Side-chain replacements in a nanobody against an archaeal uridylate kinase

The starting design is a nanobody modelled against the C-terminal part of an archaeal uridylate kinase. Its CDR1 and CDR2 loops sit by a short acidic helix and the loop before it, while CDR3 and part of the framework run along the target's tail.

Target sequence: MITVLSVGGSLINKENGIDTEFLKGIAKILKADDRQFGIVTGGGWTARQTANSVRAKGGSEFEADEEAIKETWKNAKLLVDALRAAKINVYPKVAKDFTEAGNAAKPGKYKIVVMGGTIPGITTDTDSVLLAEKLGAKRLINISNVDAIYDSNPKTNPNARKFDRMTYDELIALANSSDKRTAGTNFVFDMLACKLAARSKIELFFIGGQEANVLNEIKNAIEGTRIKGTVVGEANYNQTPEASS

Starting nanobody: QVQLQESGGGLVQAGGSLRLSCTVSGRTSDIYALGWFRQAAGKGREFVAAMNANIPVTYHTDSVKGRFTISKDSAKNTMYLQMNSLKPEDTAVYYCAHLRTGFRYGRASAYDNWGQGTQVTVSS

Here is the predicted structure of the unmutated complex.
């Protein structure tokens, strides 16, 4: 069974440089696990600076995305290099598209395949769900600066309610709110990613990369055990009637 | 703690309509979701419909989809089940219940608090 990880670029490429300890920690966890993995890395700080530079020069949003995608590839390469340094059987290149990634993940080939962004106009979260669909993965683990999904912004509402578990319909409804910054403000999983996960029934694990125990949280999510963040899956409402107690 | 009270049950002919009410009191800020279950004589509790307290999402079991509509009036702390095109197999005691957490809308064992129930009888 293949598991897909969506690794926020800010976890790799921080303003003060590359987080080599995070890269080593991830490699250790994946090396110790017998599963295959697909991984998509985001852009982080450098992708934002690059996109802003393109816009400042009069470039289109499409062109800004094209350059930002190249920054995601740099983060993906850093991860590939860390996995190779750990002697993991990783596909030695950043896979450029889902066909290349699918071929690398065929039985008996590579334990791990890594991608960055693919197409201007979609997020690396969407890329990670598409990779999960392509590889037949039923679990996607999102590691970002957002620790869970909330019903309102916990920074401005101390009574914001954390969701331990959600349905796909709840996730989609939250993503559809008229004020994205008000509803689900600590979580950015775009509408396309939500709908693709729902159609393929991919179980989503949302983990905060700033947690002191982030590596244990990743391990728990890979195993499908309890995490501190949010799990999204199918609603369970067409069951045989239960006996009264 | 959350307290629940059903009303609006009764006897109705097949094809008729009823509206059930579930009045909620106590710590209403703790409500994640509310659901309707029904229990026919000699059977377990069957999921009917549910709604999330804060997100505009509702669920209906397949056998009532299109006939039953769940809604709420937050000002009155009341949840409703509008039941149209009633059939004899809809005859049951209907319970409202509080789901404190999670995504298991259809599992009676996931609900923390229950009302006393209201009888709905649909004659053929």
């Amino acid at each position: 069974m293949i598991t897909v990880l969506s690794v926020g670029g800010s976890l790799i490429n921080k303003e003060n440089g590359i987080d080599t300890e995070f890269l080593k920690g991830i490699a250790k966890i994946l090396k110790a696990d017998d599963r295959q993995f697909g991984i998509v890395t985001g852009g982080g700080w450098t992708a934002r600076q690059t996109a802003n530079s393109v816009r400042a020069k009069g470039g289109s949003e499409f062109e800004a995305d094209e350059e930002a995608i190249k920054e995601t590839w740099k983060n993906a390469k850093l991860l590939v290099d860390a996995l190779r340094a750990a002697k993991i059987n990783v596909y030695p290149k950043v896979a450029k598209d889902f066909t290349e990634a699918g071929n690398a993940a065929k039985p008996g080939k590579y334990k791990i395949v890594v991608m960055g962004g693919t197409i201007p106009g979609i997020t690396t979260d969407t890329d990670s769900v598409l990779l999960a669909e392509k590889l037949g993965a039923k679990r996607l683990i999102n590691i970002s600066n957002v620790d869970a999904i909330y019903d309102s912004n916990p920074k401005t509402n101390p009574n914001a309610r954390k969701f331990d578990r959600m349905t796909y319909d709840e996730l989609i409804a939250l993503a559809n709110s008229s004020d994205k910054r008000t509803a689900g403000t600590n979580f950015v999983f775009d509408m396309l990613a939500c709908k693709l996960a729902a159609r393929s029934k991919i179980e989503l694990f949302f983990i905060g990369g700033q947690e002191a125990n982030v590596l244990n949280e990743i391990k728990n999510a890979i195993e499908g055990t309890r995490i501190k963040g949010t799990v999204v899956g199918e609603a369970n409402y067409n069951q045989t009637p239960e006996a009264s107690s | 703690q959350v307290q629940l009270q059903e009303s609006g049950g009764g006897l109705v002919q097949a094809g008729g309509s009823l509206r059930l009410s579930c009045t909620v009191s106590g710590r209403t800020s703790d409500i994640y979701a509310l659901g309707w279950f029904r229990q026919a004589a000699g059977k377990g509790r069957e999921f009917v419909a549910a709604m999330n307290a804060n997100i505009p999402v509702t669920y209906h079991t397949d056998s009532v989809k299109g006939r039953f509509t769940i809604s709420k009036d937050s000002a009155k702390n009341t949840m409703y089940l509008q039941m149209n095109s009633l059939k004899p197999e809809d005859t049951a005691v209907y319970y409202c219940a509080h789901l404190r957490t999670g995504f298991r809308y259809g599992r009676a064992s996931a609900y923390d608090n229950w009302g006393q129930g209201t009888q709905v009888t649909v004659s053929s």

Every structure and every verdict on binding here comes from computation, with no experimental measurement behind it. Numbering is sequential along each chain rather than by an antibody scheme, and all residues named from 151 upward belong to the target. Each mutant is compared with the parent sequence, meaning the best design so far.

The first mutant has valine in place of Asp30, valine in place of Tyr59 and serine in place of Gly106, and is predicted to be strongly unfavorable for binding. In the parent, the backbones of Asp30 and Gly106 hydrogen-bond to target Arg161 and Asn236 respectively, while Tyr59 bonds to Thr167 and lies against Ala235 and Tyr237. The mutant cannot be placed reliably, and no single replacement can be blamed.

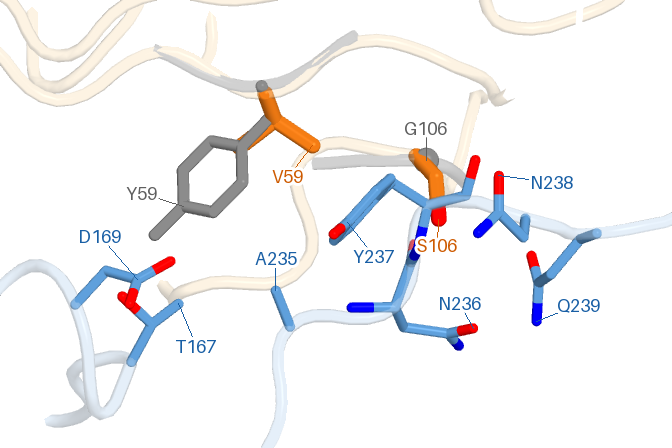
Valine in place of Tyr59 and serine in place of Gly106, overlaid on the earlier pose near target Thr167, Asn236 and Tyr237, with old side chains gray, new ones orange and the target blue. In every panel, a dashed line is a polar contact in that particular model; the description keeps to bonds found in a majority of the models.

With threonine in place of Arg107, the complex is predicted to bind more tightly. This CDR3 arginine rests on target Gln239 and forms a salt bridge with Glu242. Threonine instead hydrogen-bonds to Gln239 and leans on Glu242. Nanobody Tyr105 gains a backbone bond to Asn236, though Arg45 loses one to Glu242. A short polar group may let the loop settle better along the tail. This becomes the parent.

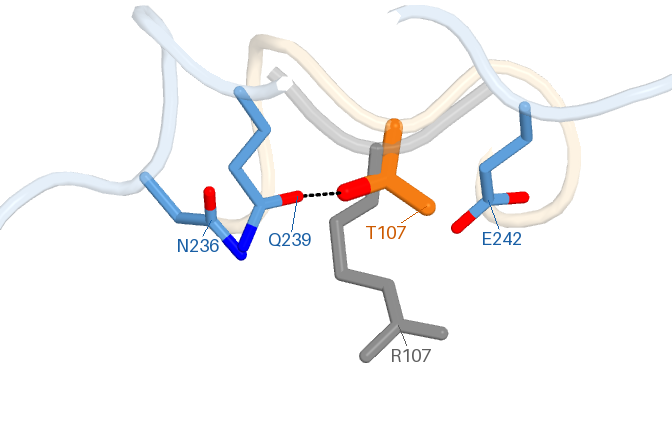
Threonine in place of Arg107, with target Asn236, Gln239 and Glu242.

My read on serine in place of Gly106, now alone, is a probable loss in predicted affinity. Glycine pairs backbone to backbone with target Asn236. Serine still bonds to that backbone and touches Tyr237, but neighboring Tyr105 loses its own Asn236 bond and its contact with Thr167. Even a small side chain seems to disturb this stretch, so glycine stays.

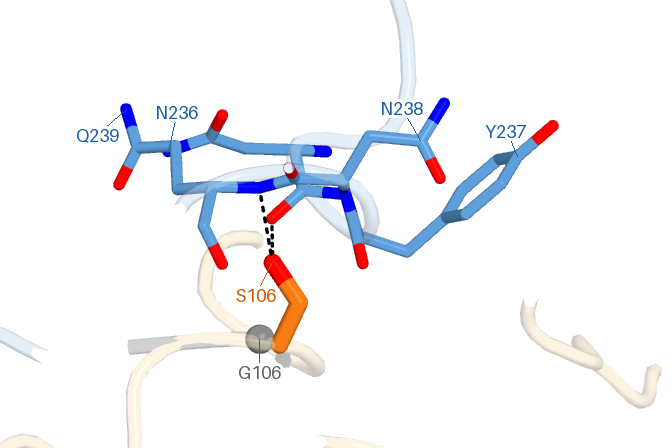
Serine in place of Gly106, beside target Asn236 and Tyr237.

Putting proline in place of Tyr32 greatly loosens the modelled grip. This CDR1 tyrosine lies against target Arg161 and Phe163 and hydrogen-bonds to Glu170 and the Arg165 backbone. Proline offers neither an aromatic ring nor a hydrogen-bond donor, and it constrains the loop, which may be why no dependable binding position emerges. The parent stands.

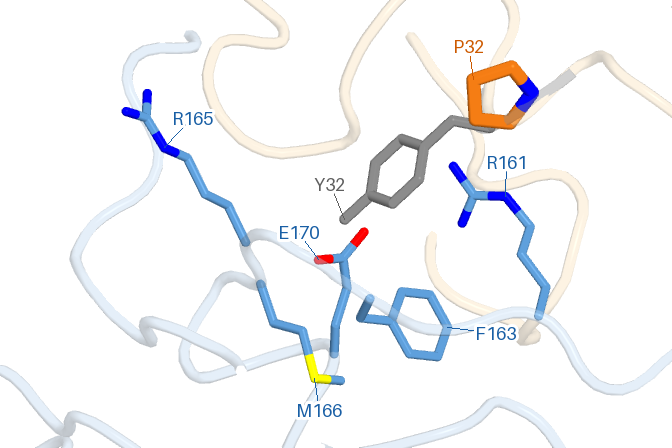
Proline in place of Tyr32, with target Arg161, Phe163, Arg165 and Glu170.

Tyrosine in place of Ala33 is predicted to be favorable for binding. Alanine makes no steady contact, whereas tyrosine reaches target Glu170, lying against it and hydrogen-bonding to it. The nanobody shifts, bringing Asn52 against Glu170 and Asn54 to Arg161 and Phe163. Tyr105 gives up its Glu170 bond, and Tyr59 leaves Ala235 and Tyr237. Engaging the glutamate from an unused position apparently outweighs those losses, and Tyr33 is kept.

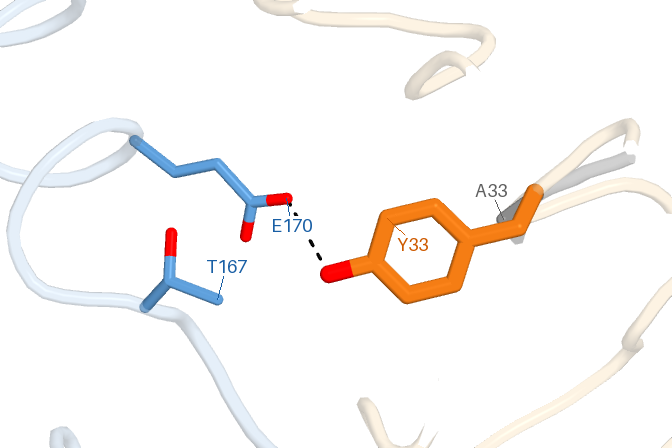
Tyrosine in place of Ala33, near target Thr167 and Glu170.

The mutant with glycine in place of Thr101 and asparagine in place of Arg104 is expected to bind less tightly than the parent. Neither residue at CDR3 position 101 holds a steady contact, and position 104 only trades a graze of target Ala235 and Pro241 for a graze of Asn236. The pose moves, but the contacts do not explain the loss. The pair is dropped.

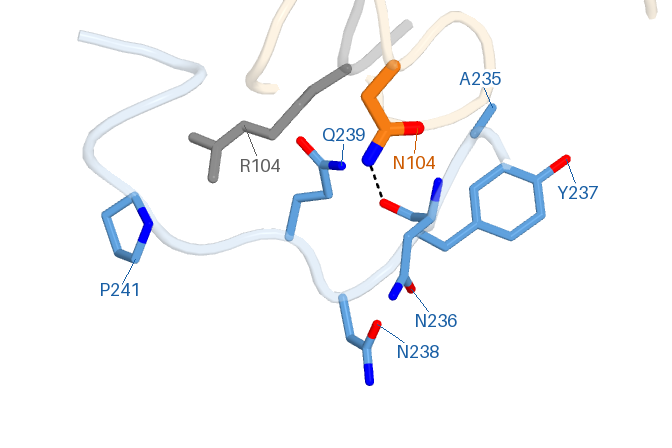
Asparagine in place of Arg104, near target Ala235, Asn236 and Pro241.

For leucine in place of Ile55, isoleucine in place of Val57 and tryptophan in place of Tyr59, my read of the prediction is a loss in affinity. In CDR2, Leu55 adds target Leu174 to its Phe163 and Glu170 contacts, while Ile57 keeps Asp169 but loses Glu170. Trp59 bonds to Asp169, where tyrosine bonds to Thr167 and Glu170. The nanobody shifts, and Asn52 and Asn54 lose contacts. The combined bulk may fit the helix poorly, and none of these is kept.

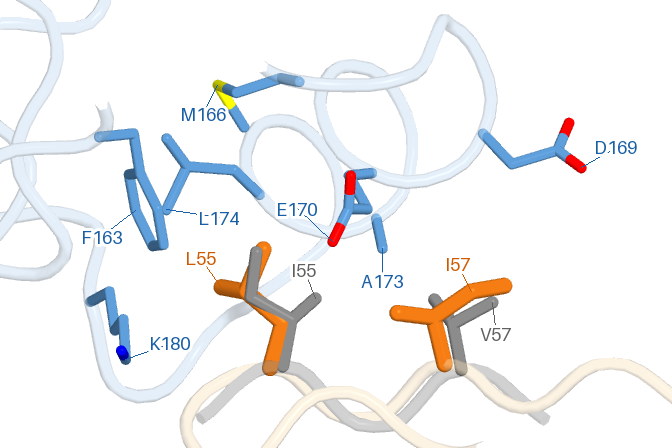
Leucine in place of Ile55 and isoleucine in place of Val57, with target Phe163, Asp169, Glu170 and Leu174.

The next mutant takes serine in place of Asn52, asparagine in place of Arg104 and leucine in place of Tyr105, and its modelled grip tightens. Ser52 rests on target Glu170 without asparagine's hydrogen bond, and Asn104 merely brushes Asn236. Leu105 keeps the Ala235 contact and restores the backbone bond to Asn236. In the shifted pose, nanobody Ser29 reaches Arg161 and Tyr59 returns to Tyr237, while Asn54 leaves Phe163. Better backbone pairing may help, but the credit cannot be divided. All three carry forward.

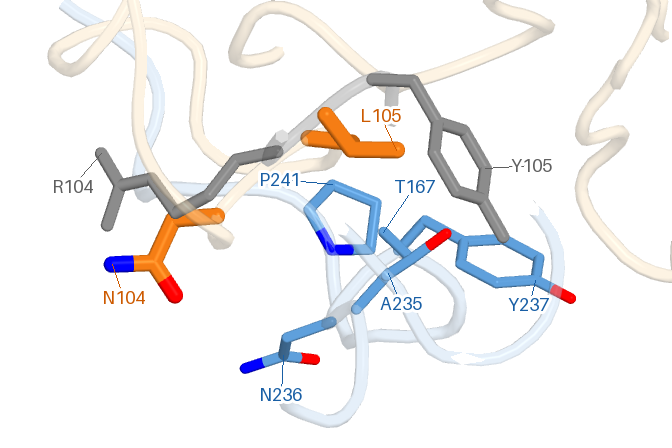
Leucine in place of Tyr105 and asparagine in place of Arg104, with target Ala235, Asn236 and Tyr237.

Histidine in place of Tyr32, together with arginine in place of Ala53, is computed to be favorable for binding. Histidine keeps the contact with target Phe163, lets go of Arg161 and exchanges a bond to the Lys162 backbone for one to Glu170. Tyr59 moves its bond from Glu170 to Asp169 and regains Ala235. Arg53 comes close to target Arg161, which alanine only skims, so these gains may be offsetting some charge repulsion. Both join the parent.

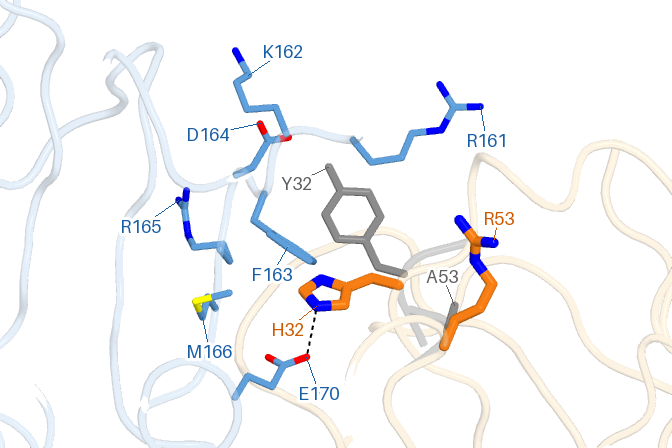
Histidine in place of Tyr32 and arginine in place of Ala53, with target Arg161, Phe163 and Glu170.

With arginine in place of Tyr59, the complex is predicted to bind far less tightly. Tyrosine hydrogen-bonds to target Thr167 and Asp169 and lies against Ala235 and Tyr237. A positive charge looks attractive beside the acidic helix, yet the mutant finds no reliable placement. The site seems to need tyrosine's combination of flat ring and hydroxyl, so it stays.

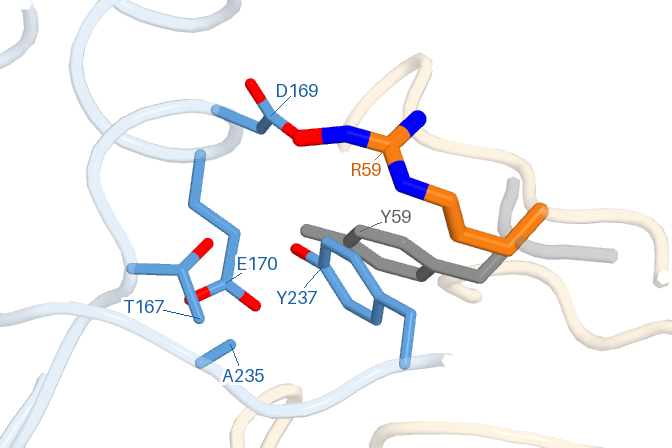
Arginine in place of Tyr59, with target Thr167, Asp169, Ala235 and Tyr237.

I read tyrosine in place of His32, with threonine in place of Ala108, as a large loss in predicted affinity. Tyr32 returns to target Arg161 and the Lys162 backbone, forfeiting the Glu170 bond, and Tyr59 loses Asp169. Position 108 in CDR3 has no steady contact either way. Weaker engagement of the acidic helix is a plausible cause, but earlier parents tolerate Tyr32, and threonine could be acting indirectly. Neither is kept.

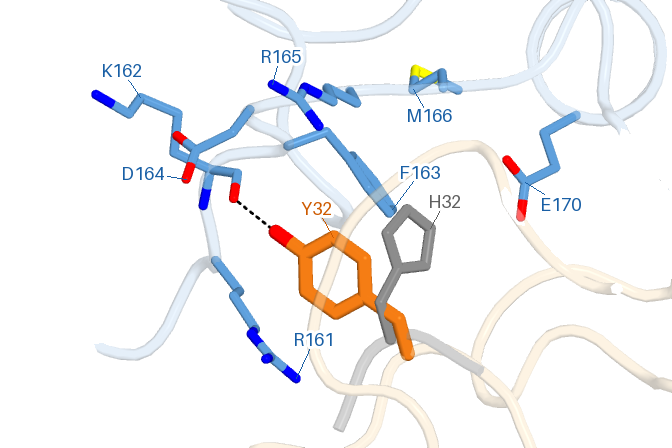
Tyrosine in place of His32, with target Arg161, Lys162, Phe163 and Glu170.

Placing tyrosine in place of Phe103 loosens the predicted grip. This CDR3 phenylalanine nestles among target Arg165, Met166, Val231, Val232 and Gly233. Tyrosine keeps the backbone bond to Asn236 and adds a hydrogen bond to Glu203, but loses Val231. The hydroxyl probably displaces the ring in a largely nonpolar pocket, so phenylalanine remains.

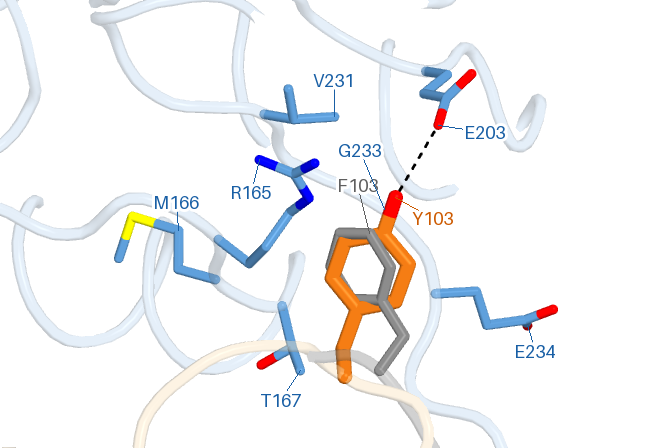
Tyrosine in place of Phe103, with target Arg165, Met166, Glu203 and Val231.

Tryptophan in place of Leu105 is predicted to be unfavorable for binding. The large ring reaches target Tyr237, but leucine's backbone bond to Asn236 disappears. The nanobody shifts and Tyr59 loses Asp169. New backbone bonds from Asp30 to Arg161 and Gly102 to Asp164 apparently do not compensate, nor does relief of the Arg53 repulsion. Leucine stays.

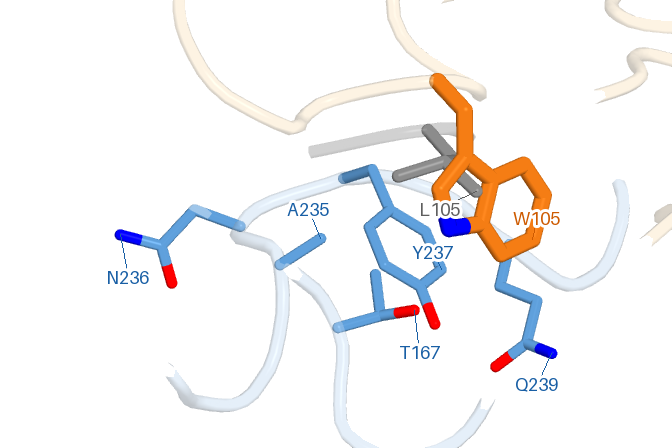
Tryptophan in place of Leu105, near target Asn236 and Tyr237.

With valine in place of Ile55, the complex is expected to bind about as tightly as the parent. Both branched, nonpolar side chains lie against target Phe163 and Glu170, and valine's added contact with Leu174 makes no evident difference. The parent is unchanged.

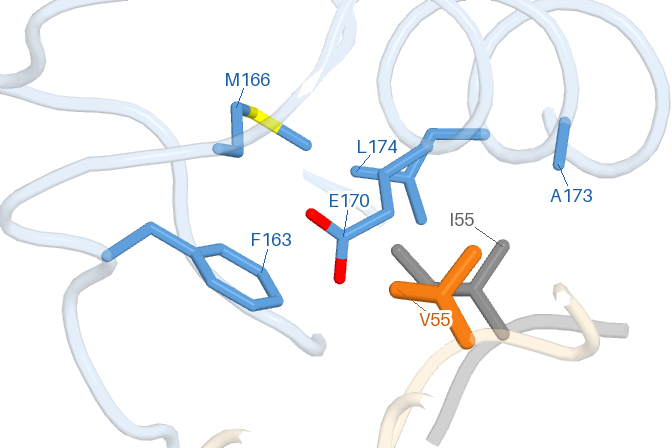
Valine in place of Ile55, with target Phe163, Glu170 and Leu174.

The best design overall carries His32, Tyr33, Ser52, Arg53, Asn104, Leu105 and Thr107. It is predicted to bind far better than the start, with a confidently modelled interface.

Final nanobody: QVQLQESGGGLVQAGGSLRLSCTVSGRTSDIHYLGWFRQAAGKGREFVAAMSRNIPVTYHTDSVKGRFTISKDSAKNTMYLQMNSLKPEDTAVYYCAHLRTGFNLGTASAYDNWGQGTQVTVSS

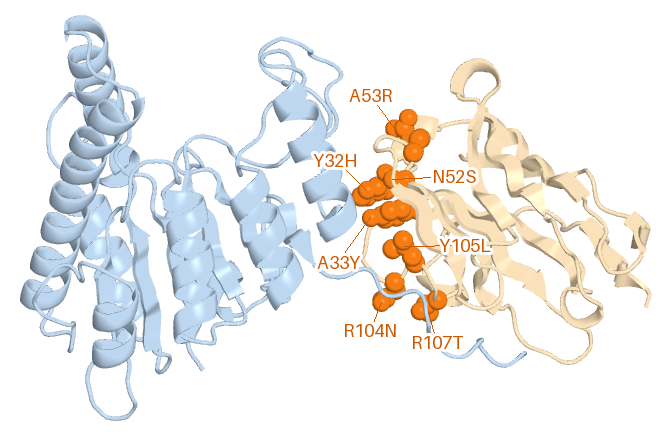
The whole final complex, with the target pale blue, the nanobody pale orange and side chains that differ from the start as orange spheres.

Against this target, the predictions favor surrounding Glu170 with hydrogen-bond donors, here nanobody His32, Tyr33 and Ser52, although only Tyr33 is tested alone. They favor tyrosine at 59 to link the acidic helix to the tail, a branched nonpolar residue at 55 against target Phe163, and phenylalanine at 103 in the pocket by Met166 and Val231. Along the tail, they favor backbone pairing with Asn236, with leucine at 105 and glycine at 106, followed by a short polar side chain at 107 for Gln239.

They disfavor proline at 32, arginine at 59, an added hydroxyl at 103, tryptophan at 105, serine at 106 and enlarging the CDR2 side chains together. An extra contact is not enough to raise predicted affinity if it costs the nanobody its fit on the helix or the tail.